# Predicted effects of nanobody mutations at the active-site face of a thioredoxin

Target, a thioredoxin from Syntrophobacteraceae: MLRSIVQDSFIIQCSQCGVKNRIPRSRAGEKAVCGKCRAPLHFTAAYPQHPVDADDRTFEAEVIRFAGPVLVLFWARWCGHCRVLLPLVDELSSEYSGRIKFIKVDLDKSPALASQYQVQSVPTMLVFKNGRLVNRLLGALPKDQIVQHLRALL

Starting binder, a nanobody of 121 residues: QVQLVESGGGLVQPGGSLRLSCAASGITIRYYSVGWYRQAPGKQRELVARSTVGGSKEYADSVKGRFTISRDNDKSTVYLQMNSLKPEDTAVYYCNIARDMPGGGMSIFSWGQGTQVTVSS

Predicted starting complex, target first:
Amino acid sequence: MLRSIVQDSFIIQCSQCGVKNRIPRSRAGEKAVCGKCRAPLHFTAAYPQHPVDADDRTFEAEVIRFAGPVLVLFWARWCGHCRVLLPLVDELSSEYSGRIKFIKVDLDKSPALASQYQVQSVPTMLVFKNGRLVNRLLGALPKDQIVQHLRALL
Amino acid sequence: QVQLVESGGGLVQPGGSLRLSCAASGITIRYYSVGWYRQAPGKQRELVARSTVGGSKEYADSVKGRFTISRDNDKSTVYLQMNSLKPEDTAVYYCNIARDMPGGGMSIFSWGQGTQVTVSS
């Protein structure tokens, strides 16, 4: 039986000197400084209680600079299969509240992100951990398959 | 490989007209939804007009009555006729094609590289 490993801290790269700093999750929401150069560390770590809409302007702050696992759903109004996945992501955000941050990106409002991450179909889910893309899921997957991927993040 | 090339942009005075074209190669557009988007400096890219496979047309409120989307399926070309142009229409204009793939659980899409429209007095 495989054991699940839960991280009690997160990693923030200092914007001034580039050194990676480990911050305990018990200290999330507190102001922190880099251990080497003492510059302020800029991060978000508070998990929202439901999916957050992001676009070309907010993605860096909401996903890349978030300390923790993030699931990003690319969707569009004209995408029939997205209608099944959107309410499922709402459901999953409630089930994984406090453990995984969920982001929705409307393709019609965020074509630069689609280009940057080479998203050429919707629905597409990108999975990030500590600002790094770690997985890509294509199509309207069943809930149990999505959950398998989410559990691997924790 | 699908390629979309926009053309027809330029500098125009307020009240003027331009016709944008988007030539598609590597694909025929007959079975695709087609659209025009625009992005002004410092703003988010927005949908301007869309033409569905079924023939329905959708326009942003800011361009209704002034802009007309059309297509020539035989030439795989999408058009945007822009009349009564205003300075706020200044943007890079992009075309897009998209198709819902019912059997695959996916919708695919492709973008052009854009053409600049500048409306100045």

## The binding site

Residues are numbered sequentially along each chain, not by an antibody scheme. Thioredoxins are redox proteins whose active site carries two cysteines separated by two residues, here C79-G80-H81-C82. The structures and the outcomes below are all computed; no experiment has tested any of these effects.

In the starting model, the nanobody covers the target's W78 and the neighboring active-site residues, together with target loops around V119 to P123 and G139 to A140. Most of the contact comes from the binder's CDR3. Its F109 packs on the target's W78, L107, V119, Q120 and S121, while its M106 packs on S121, L138 and G139. The backbones of binder residues S107 and F109 pair with those of target residues V122 and Q120. From CDR2, R50 lies against W78. The binder's framework adds Y37, which hydrogen-bonds to D108, Q44, which hydrogen-bonds to D55, and R45, which packs on P111.

## CDR3 and CDR2 around W78

Trial 1 combines G105I and F109Y, both in CDR3. Judged against the best design so far, here the starting binder, the pair is predicted to confer greatly diminished binding to the target, and the starting binder is kept. Before the change, G105 makes only light contact with the target's H81, P123, G139 and A140, while F109 is packed among W78, L107, V119, Q120 and S121. The model cannot place either new side chain reliably, so no new contacts can be read. The added bulk at 105 and the added hydroxyl at 109 may both fit poorly, but the trial does not separate them.

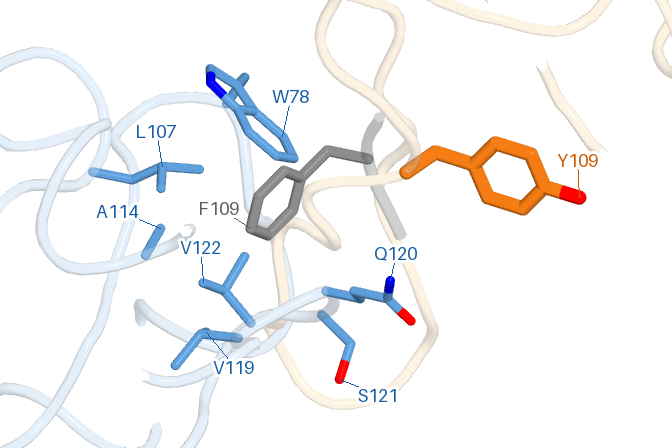
F109Y near target residues W78, L107, A114, V119, Q120, S121 and V122, with the variant laid onto the earlier design's pose; the old side chain is gray, the new one orange and the target blue. The close-ups each come from a single predicted structure, whose polar contacts are dashed; the text follows the consensus of the predictions, so the two can differ.

Trial 2 combines R50Q in CDR2 with F109I in CDR3. Versus the best design so far, the double variant is probably much the weaker binder, by prediction, and it is not carried forward. Both original residues pack on the target's W78, and F109 also reaches L107, V119, Q120 and S121. Neither replacement is placed reliably. Together the mutations remove a positive charge and an aromatic ring from the surroundings of W78, which plausibly weakens the contact there, though the share of each is unknown.

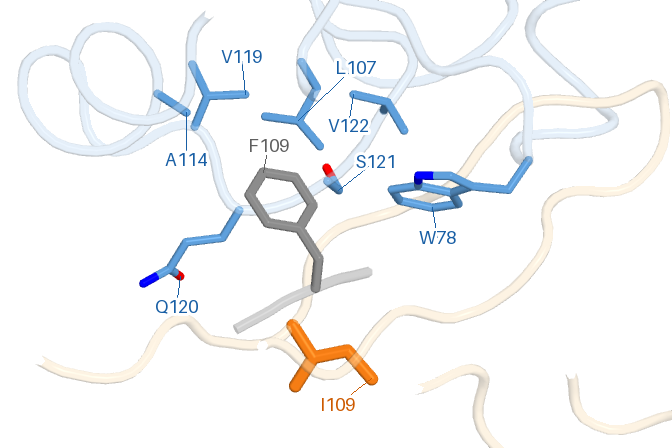
F109I near target residues W78, L107, A114, V119, Q120, S121 and V122, with the variant laid onto the earlier design's pose.

## CDR1 and the CDR3 loop

Trial 3 combines T28I in CDR1 with G104L in CDR3. Applied to this binder, the pair is predicted to be strongly beneficial for binding the target, and it becomes the best design so far. Position 28 has no lasting contact with the target before or after. Position 104 has none as glycine and only grazes the target's G139 as leucine. Elsewhere, the binder's D100 now hydrogen-bonds to H81, while S107 no longer packs on C79. These modest changes do not explain so large a predicted gain, and the two mutations are not separated.

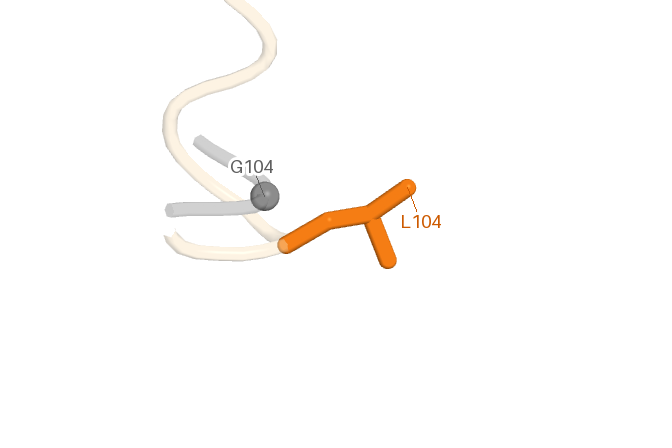
G104L, with no target residue close enough to be drawn.

Trial 4 combines G105D and F109Y. With both in place, the binder appears in the model to underperform the best design so far by a wide margin, and the mutations are dropped. In that design, the backbone of G105 pairs with the backbone of the target's A140, and F109 keeps its packing around W78 and its backbone pairing with Q120. The variant's new side chains have no dependable placement. Aspartate brings a negative charge and tyrosine a polar hydroxyl, and either could be unwelcome; the result belongs to the pair.

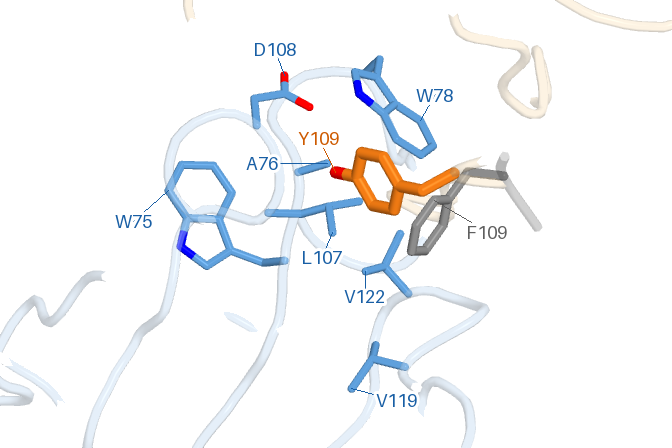
F109Y near target residues W75, A76, W78, L107, D108, V119 and V122, with the variant laid onto the earlier design's pose.

Trial 5 returns to R50Q with F109I, now on the improved background. For this variant, the predicted binding affinity declines sharply, and the best design so far stands. R50 again starts out packed on the target's W78, and F109 on W78, L107, V119, Q120 and S121. Once more, the model settles on no clear position for glutamine or isoleucine. The likely reason is unchanged: the pair gives up a charge and an aromatic ring near W78. Repeating the pair on a new background still does not tell the two apart.

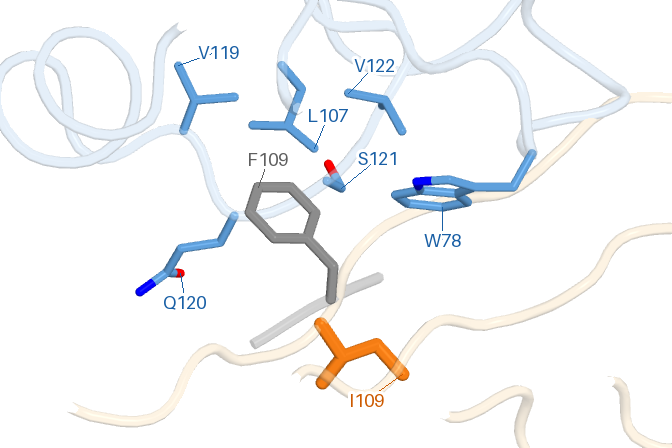
F109I near target residues W78, L107, V119, Q120, S121 and V122, with the variant laid onto the earlier design's pose.

Trial 6 combines I29F in CDR1 with I108R in CDR3. What this variant does to predicted binding, relative to the best design so far, is improve it clearly, and it becomes the new best. Position 29 has no stable target contact with either residue. Position 108 lightly touches the target's Q120 and S121 both as isoleucine and as arginine. The contacts therefore leave the gain unexplained, and it cannot be assigned to one mutation.

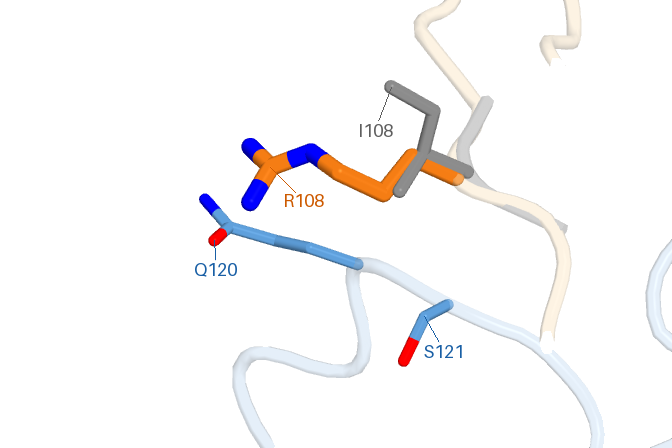
I108R near target residues Q120 and S121.

## R77, W78 and the Q120–S121 edge

Trial 7 combines E58L in CDR2 with R108T in CDR3. Judged against the best design so far, the pair is predicted to confer diminished binding to the target, a plain loss, and it is set aside. E58 forms a salt bridge with the target's R77; leucine, which has no charge, cannot, and it finds no steady contact of its own. T108 keeps the same light touch on Q120 and S121 that R108 had. The lost salt bridge is a reasonable explanation, but a contribution from position 108 is not excluded.

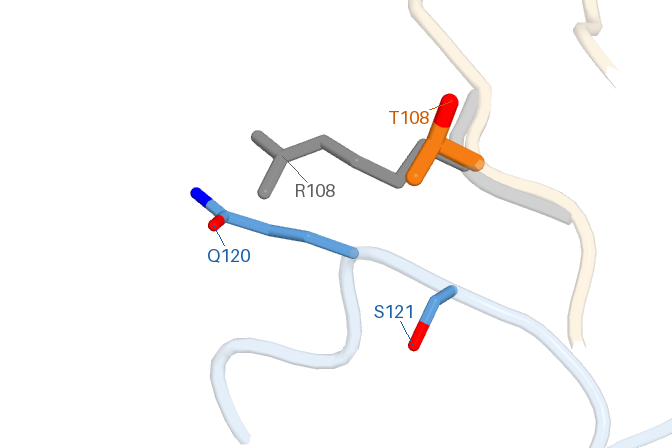
R108T near target residues Q120 and S121.

Trial 8 combines G105D and S107G, both in CDR3. Versus the best design so far, the double variant is probably far the weaker binder, by prediction, and the earlier design is retained. G105 pairs through its backbone with the target's A140. S107 packs on W78 and pairs through its backbone with V122. Neither altered residue can be located with confidence. The new negative charge at 105 and the missing side chain at 107 are both possible causes.

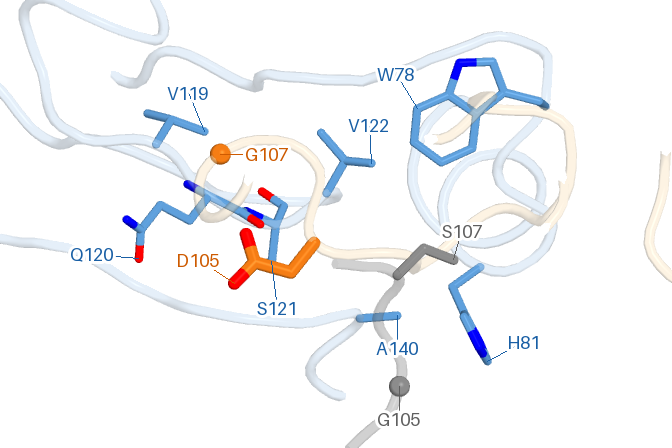
G105D and S107G near target residues W78, H81, V119, Q120, S121, V122 and A140, with the variant laid onto the earlier design's pose.

Trial 9 combines R50S in CDR2 with R108Q in CDR3. Applied to this binder, the pair is predicted to be strongly detrimental to binding the target, and it is not adopted. R50 packs on the target's W78, whereas S50 makes no lasting contact, as might be expected of a much smaller side chain. Q108 brushes Q120 and S121 just as R108 did. The visible loss is thus at position 50, although the trial does not isolate it.

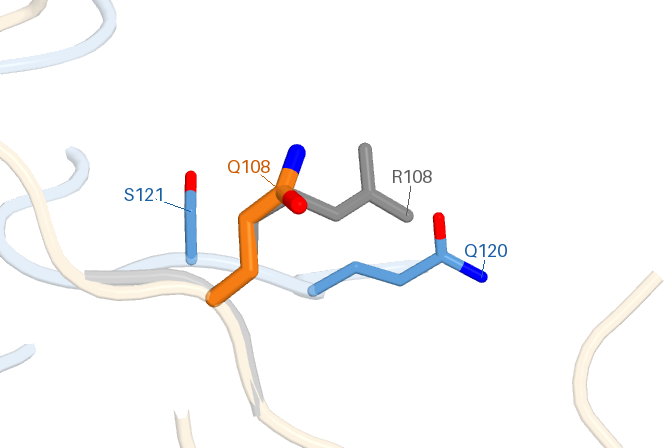
R108Q near target residues Q120 and S121.

## CDR3 against the 121–140 surface

Trial 10 combines M106R and S107I. With both in place, the binder appears in the model to underperform the best design so far heavily, and the design is left unchanged. M106 packs on the target's S121, L138 and G139; its neighbor S107 packs on W78 and pairs through its backbone with V122. The replacements have no well-defined position. Arginine puts a charge where an uncharged side chain had packed, and isoleucine is bulkier than serine, so either may disturb this stretch.

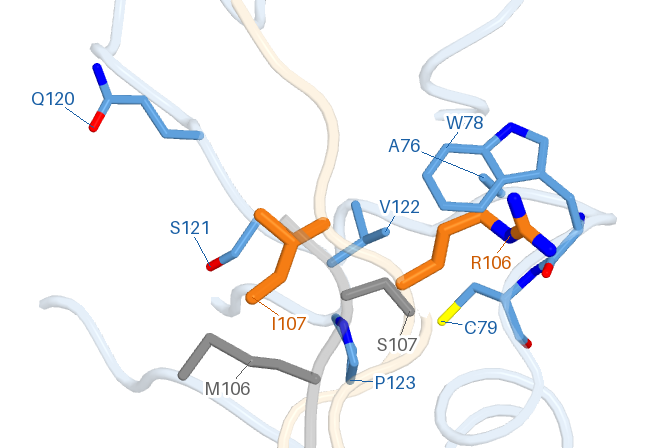
M106R and S107I near target residues A76, W78, C79, Q120, S121, V122 and P123, with the variant laid onto the earlier design's pose.

Trial 11 combines G105D and R108K. For this variant, the predicted binding affinity declines steeply, and the best design so far remains in place. G105 starts with its backbone paired to that of the target's A140, and R108 with light contact to Q120 and S121. The variant's contacts at both positions are unresolved. Because lysine preserves the positive charge at 108, the new negative charge at 105 is the more suspect change, but this is an inference from a combined trial.

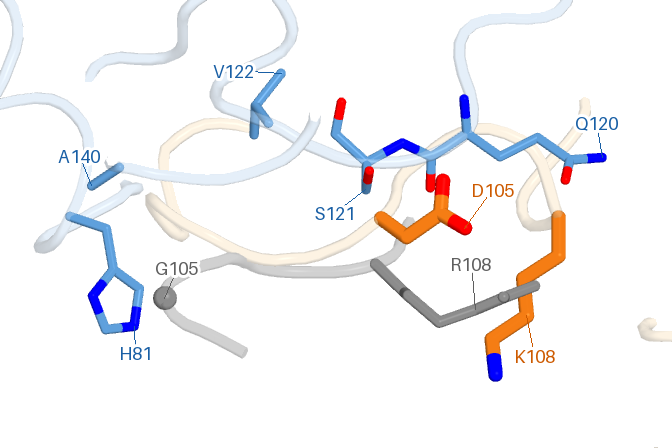
G105D and R108K near target residues H81, Q120, S121, V122 and A140, with the variant laid onto the earlier design's pose.

Trial 12 combines A98D and F109W. What this variant does to predicted binding, relative to the best design so far, is reduce it greatly, and neither mutation is kept. Both A98 and F109 pack on the target's W78, and F109 also contacts L107, V119, Q120 and S121. The model offers no firm location for aspartate or tryptophan. A charge at 98 and a larger ring at 109 may each be hard to accommodate; aromaticity at 109 is evidently not enough to rescue the pair.

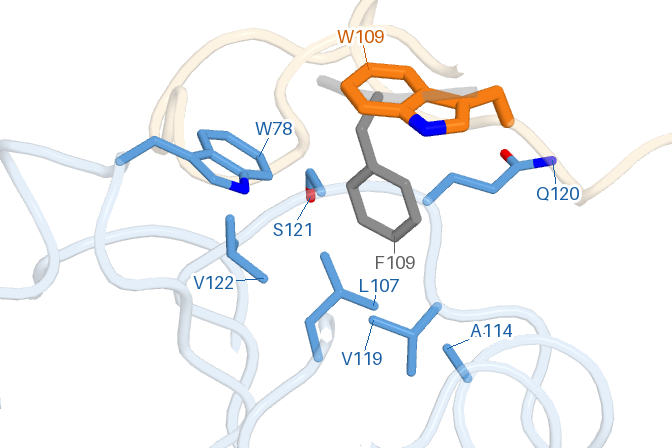
F109W near target residues W78, L107, A114, V119, Q120, S121 and V122, with the variant laid onto the earlier design's pose.

Trial 13 combines G105Y and F109Y. Judged against the best design so far, the pair is predicted to confer greatly diminished binding to the target, and it is rejected. Here the whole binding pose shifts. Y105 packs on the target's H81, but Y109 has no steady contact in place of F109's broad packing. The binder also loses Y37's hydrogen bond to D108, E58's salt bridge with R77 and D100's hydrogen bond to H81. The large side chain at 105 may help force the shift, though F109Y is present too.

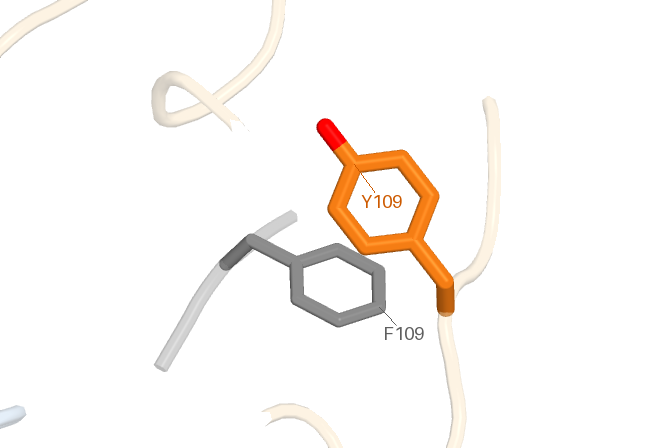
F109Y, with the old binder laid onto the new pose and no target residue close enough to be drawn.

## CDR2, CDR3 and the active-site loop

Trial 14 combines R50H and F109Y. Versus the best design so far, the double variant is probably much the weaker binder, by prediction, and the mutations go no further. H50 only skims the target's W78, where R50 packed. Y109 still packs on W78, L107, Q120 and S121, and its side chain hydrogen-bonds to the backbone of V119, but the backbone pairing with Q120 is gone. The binder's L47 gains packing on R77. The new contacts evidently do not make up for the losses in the prediction.

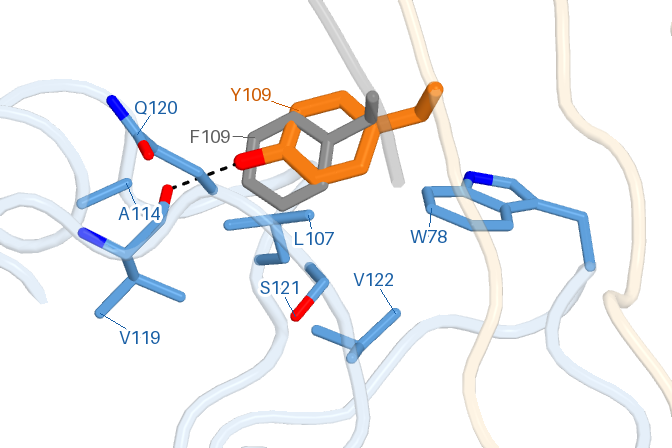
F109Y near target residues W78, L107, A114, V119, Q120, S121 and V122.

Trial 15 combines P102I and S107G. Applied to this binder, the pair is predicted to be strongly detrimental to binding the target, and the previous design is kept. I102 touches the target's H81 as lightly as P102 did. G107 retains the backbone pairing with V122 but, lacking a side chain, loses the packing on W78. D100 exchanges its hydrogen bond to H81 for one to the backbone of G80 and packs on C79, while F109 loses its backbone pairing with Q120.

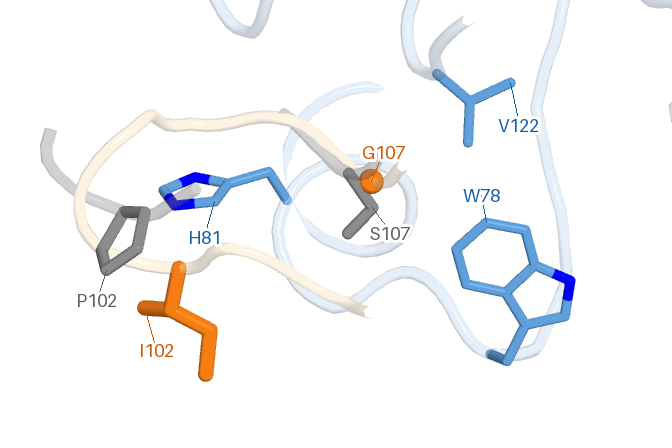
S107G and P102I near target residues W78, H81 and V122.

Trial 16 combines R50L and R108L. With both in place, the binder appears in the model to underperform the best design so far by a large margin, and the pair is discarded. L50 makes no steady contact with the target's W78, and E58's salt bridge with R77 disappears as well. L108 still lightly touches Q120 and S121. Removing two positive charges from the binder may contribute, but the contacts alone cannot divide the effect between them.

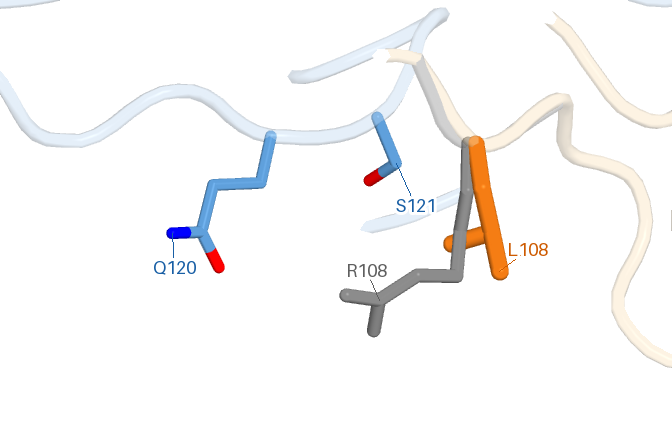
R108L near target residues Q120 and S121.

Trial 17 combines R50K with L104T. For this variant, the predicted binding affinity declines, plainly but not drastically, and the best design so far holds its place. K50 keeps the positive charge yet has only slight contact with the target's W78. T104 loses the faint contact that L104 made with G139. Charge alone therefore seems not to replace arginine fully at position 50, though the change at 104 may share in the loss.

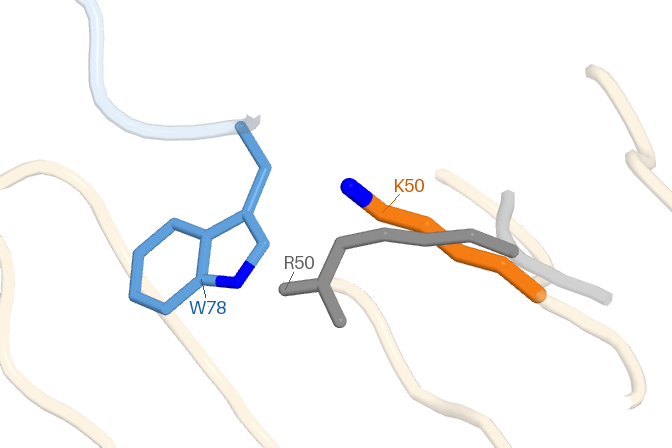
R50K near target residue W78.

Trial 18 combines D100N and M106I. What this variant does to predicted binding, relative to the best design so far, is reduce it greatly, and it is not taken up. N100 loses the hydrogen bond to the target's H81 and lightly touches G80 instead. I106 still packs on S121 but no longer on L138 or G139. S107 gains packing on C79, which does not offset the rest in the prediction. Losing the aspartate's negative charge and the methionine's reach may both matter.

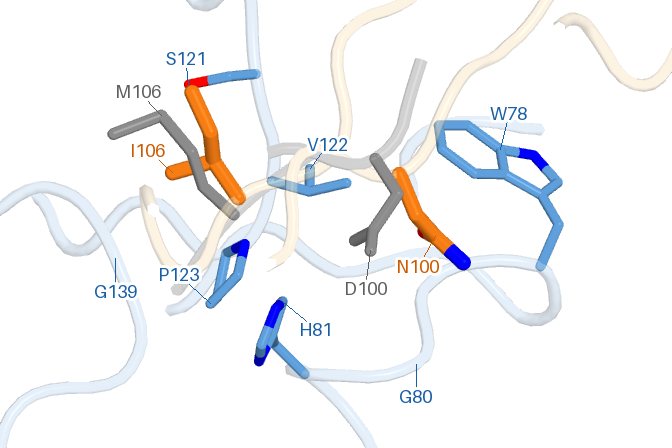
M106I and D100N near target residues W78, G80, H81, S121, V122, P123 and G139.

## The final design

The overall best is the variant from trial 6. It carries T28I, I29F, G104L and I108R and is predicted to bind far better than the starting binder.

Final binder: QVQLVESGGGLVQPGGSLRLSCAASGIIFRYYSVGWYRQAPGKQRELVARSTVGGSKEYADSVKGRFTISRDNDKSTVYLQMNSLKPEDTAVYYCNIARDMPGLGMSRFSWGQGTQVTVSS

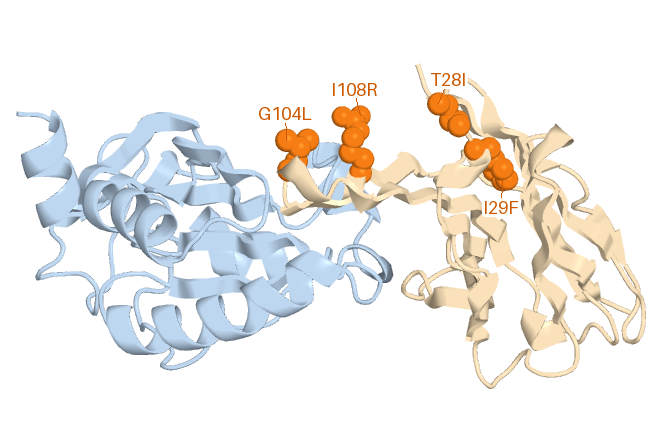
The whole final complex, with the target pale blue, the binder pale orange and the side chains that differ from the start shown as orange spheres.

## What this target wants from a binder

The predictions favor keeping an aromatic, uncharged phenylalanine at binder position 109, where it packs on the target's W78, L107, V119, Q120 and S121. Tyrosine, isoleucine and tryptophan all appear only in strongly losing combinations, so the preference is consistent but never isolated. Position 50 favors arginine against W78. Glutamine, serine, histidine and leucine accompany large losses, and lysine a smaller one, again always with a partner.

Along the rest of CDR3, the predictions favor small or uncharged residues where the loop meets the target closely. Glycine at 105 pairs with A140, and isoleucine, aspartate and tyrosine there all occur in poor variants. Serine at 107 contacts W78 and V122, and neither glycine nor isoleucine appears in a successful replacement. Methionine at 106 reaches S121, L138 and G139; arginine and isoleucine both fare badly in combination. Alanine at 98 is best left small and uncharged on the evidence of one combined trial.

Negative charge is favored at two places: E58, opposite R77, and D100, beside H81. Each rests on a single paired trial. Arginine at 108 belongs to the best design, but its light contact with Q120 and S121 looks much the same with threonine, glutamine or leucine, so its value is uncertain. The gains that came with changes at 28, 29, 104 and 108 show that mutations with little or no direct contact can matter in the prediction, for reasons the contacts do not reveal.

The main things to avoid, then, are trimming the side chains around W78, adding bulk or negative charge at position 105, and giving up the charged partners of R77 and H81. Testing these mutations singly would show which of them truly carry the predicted effects.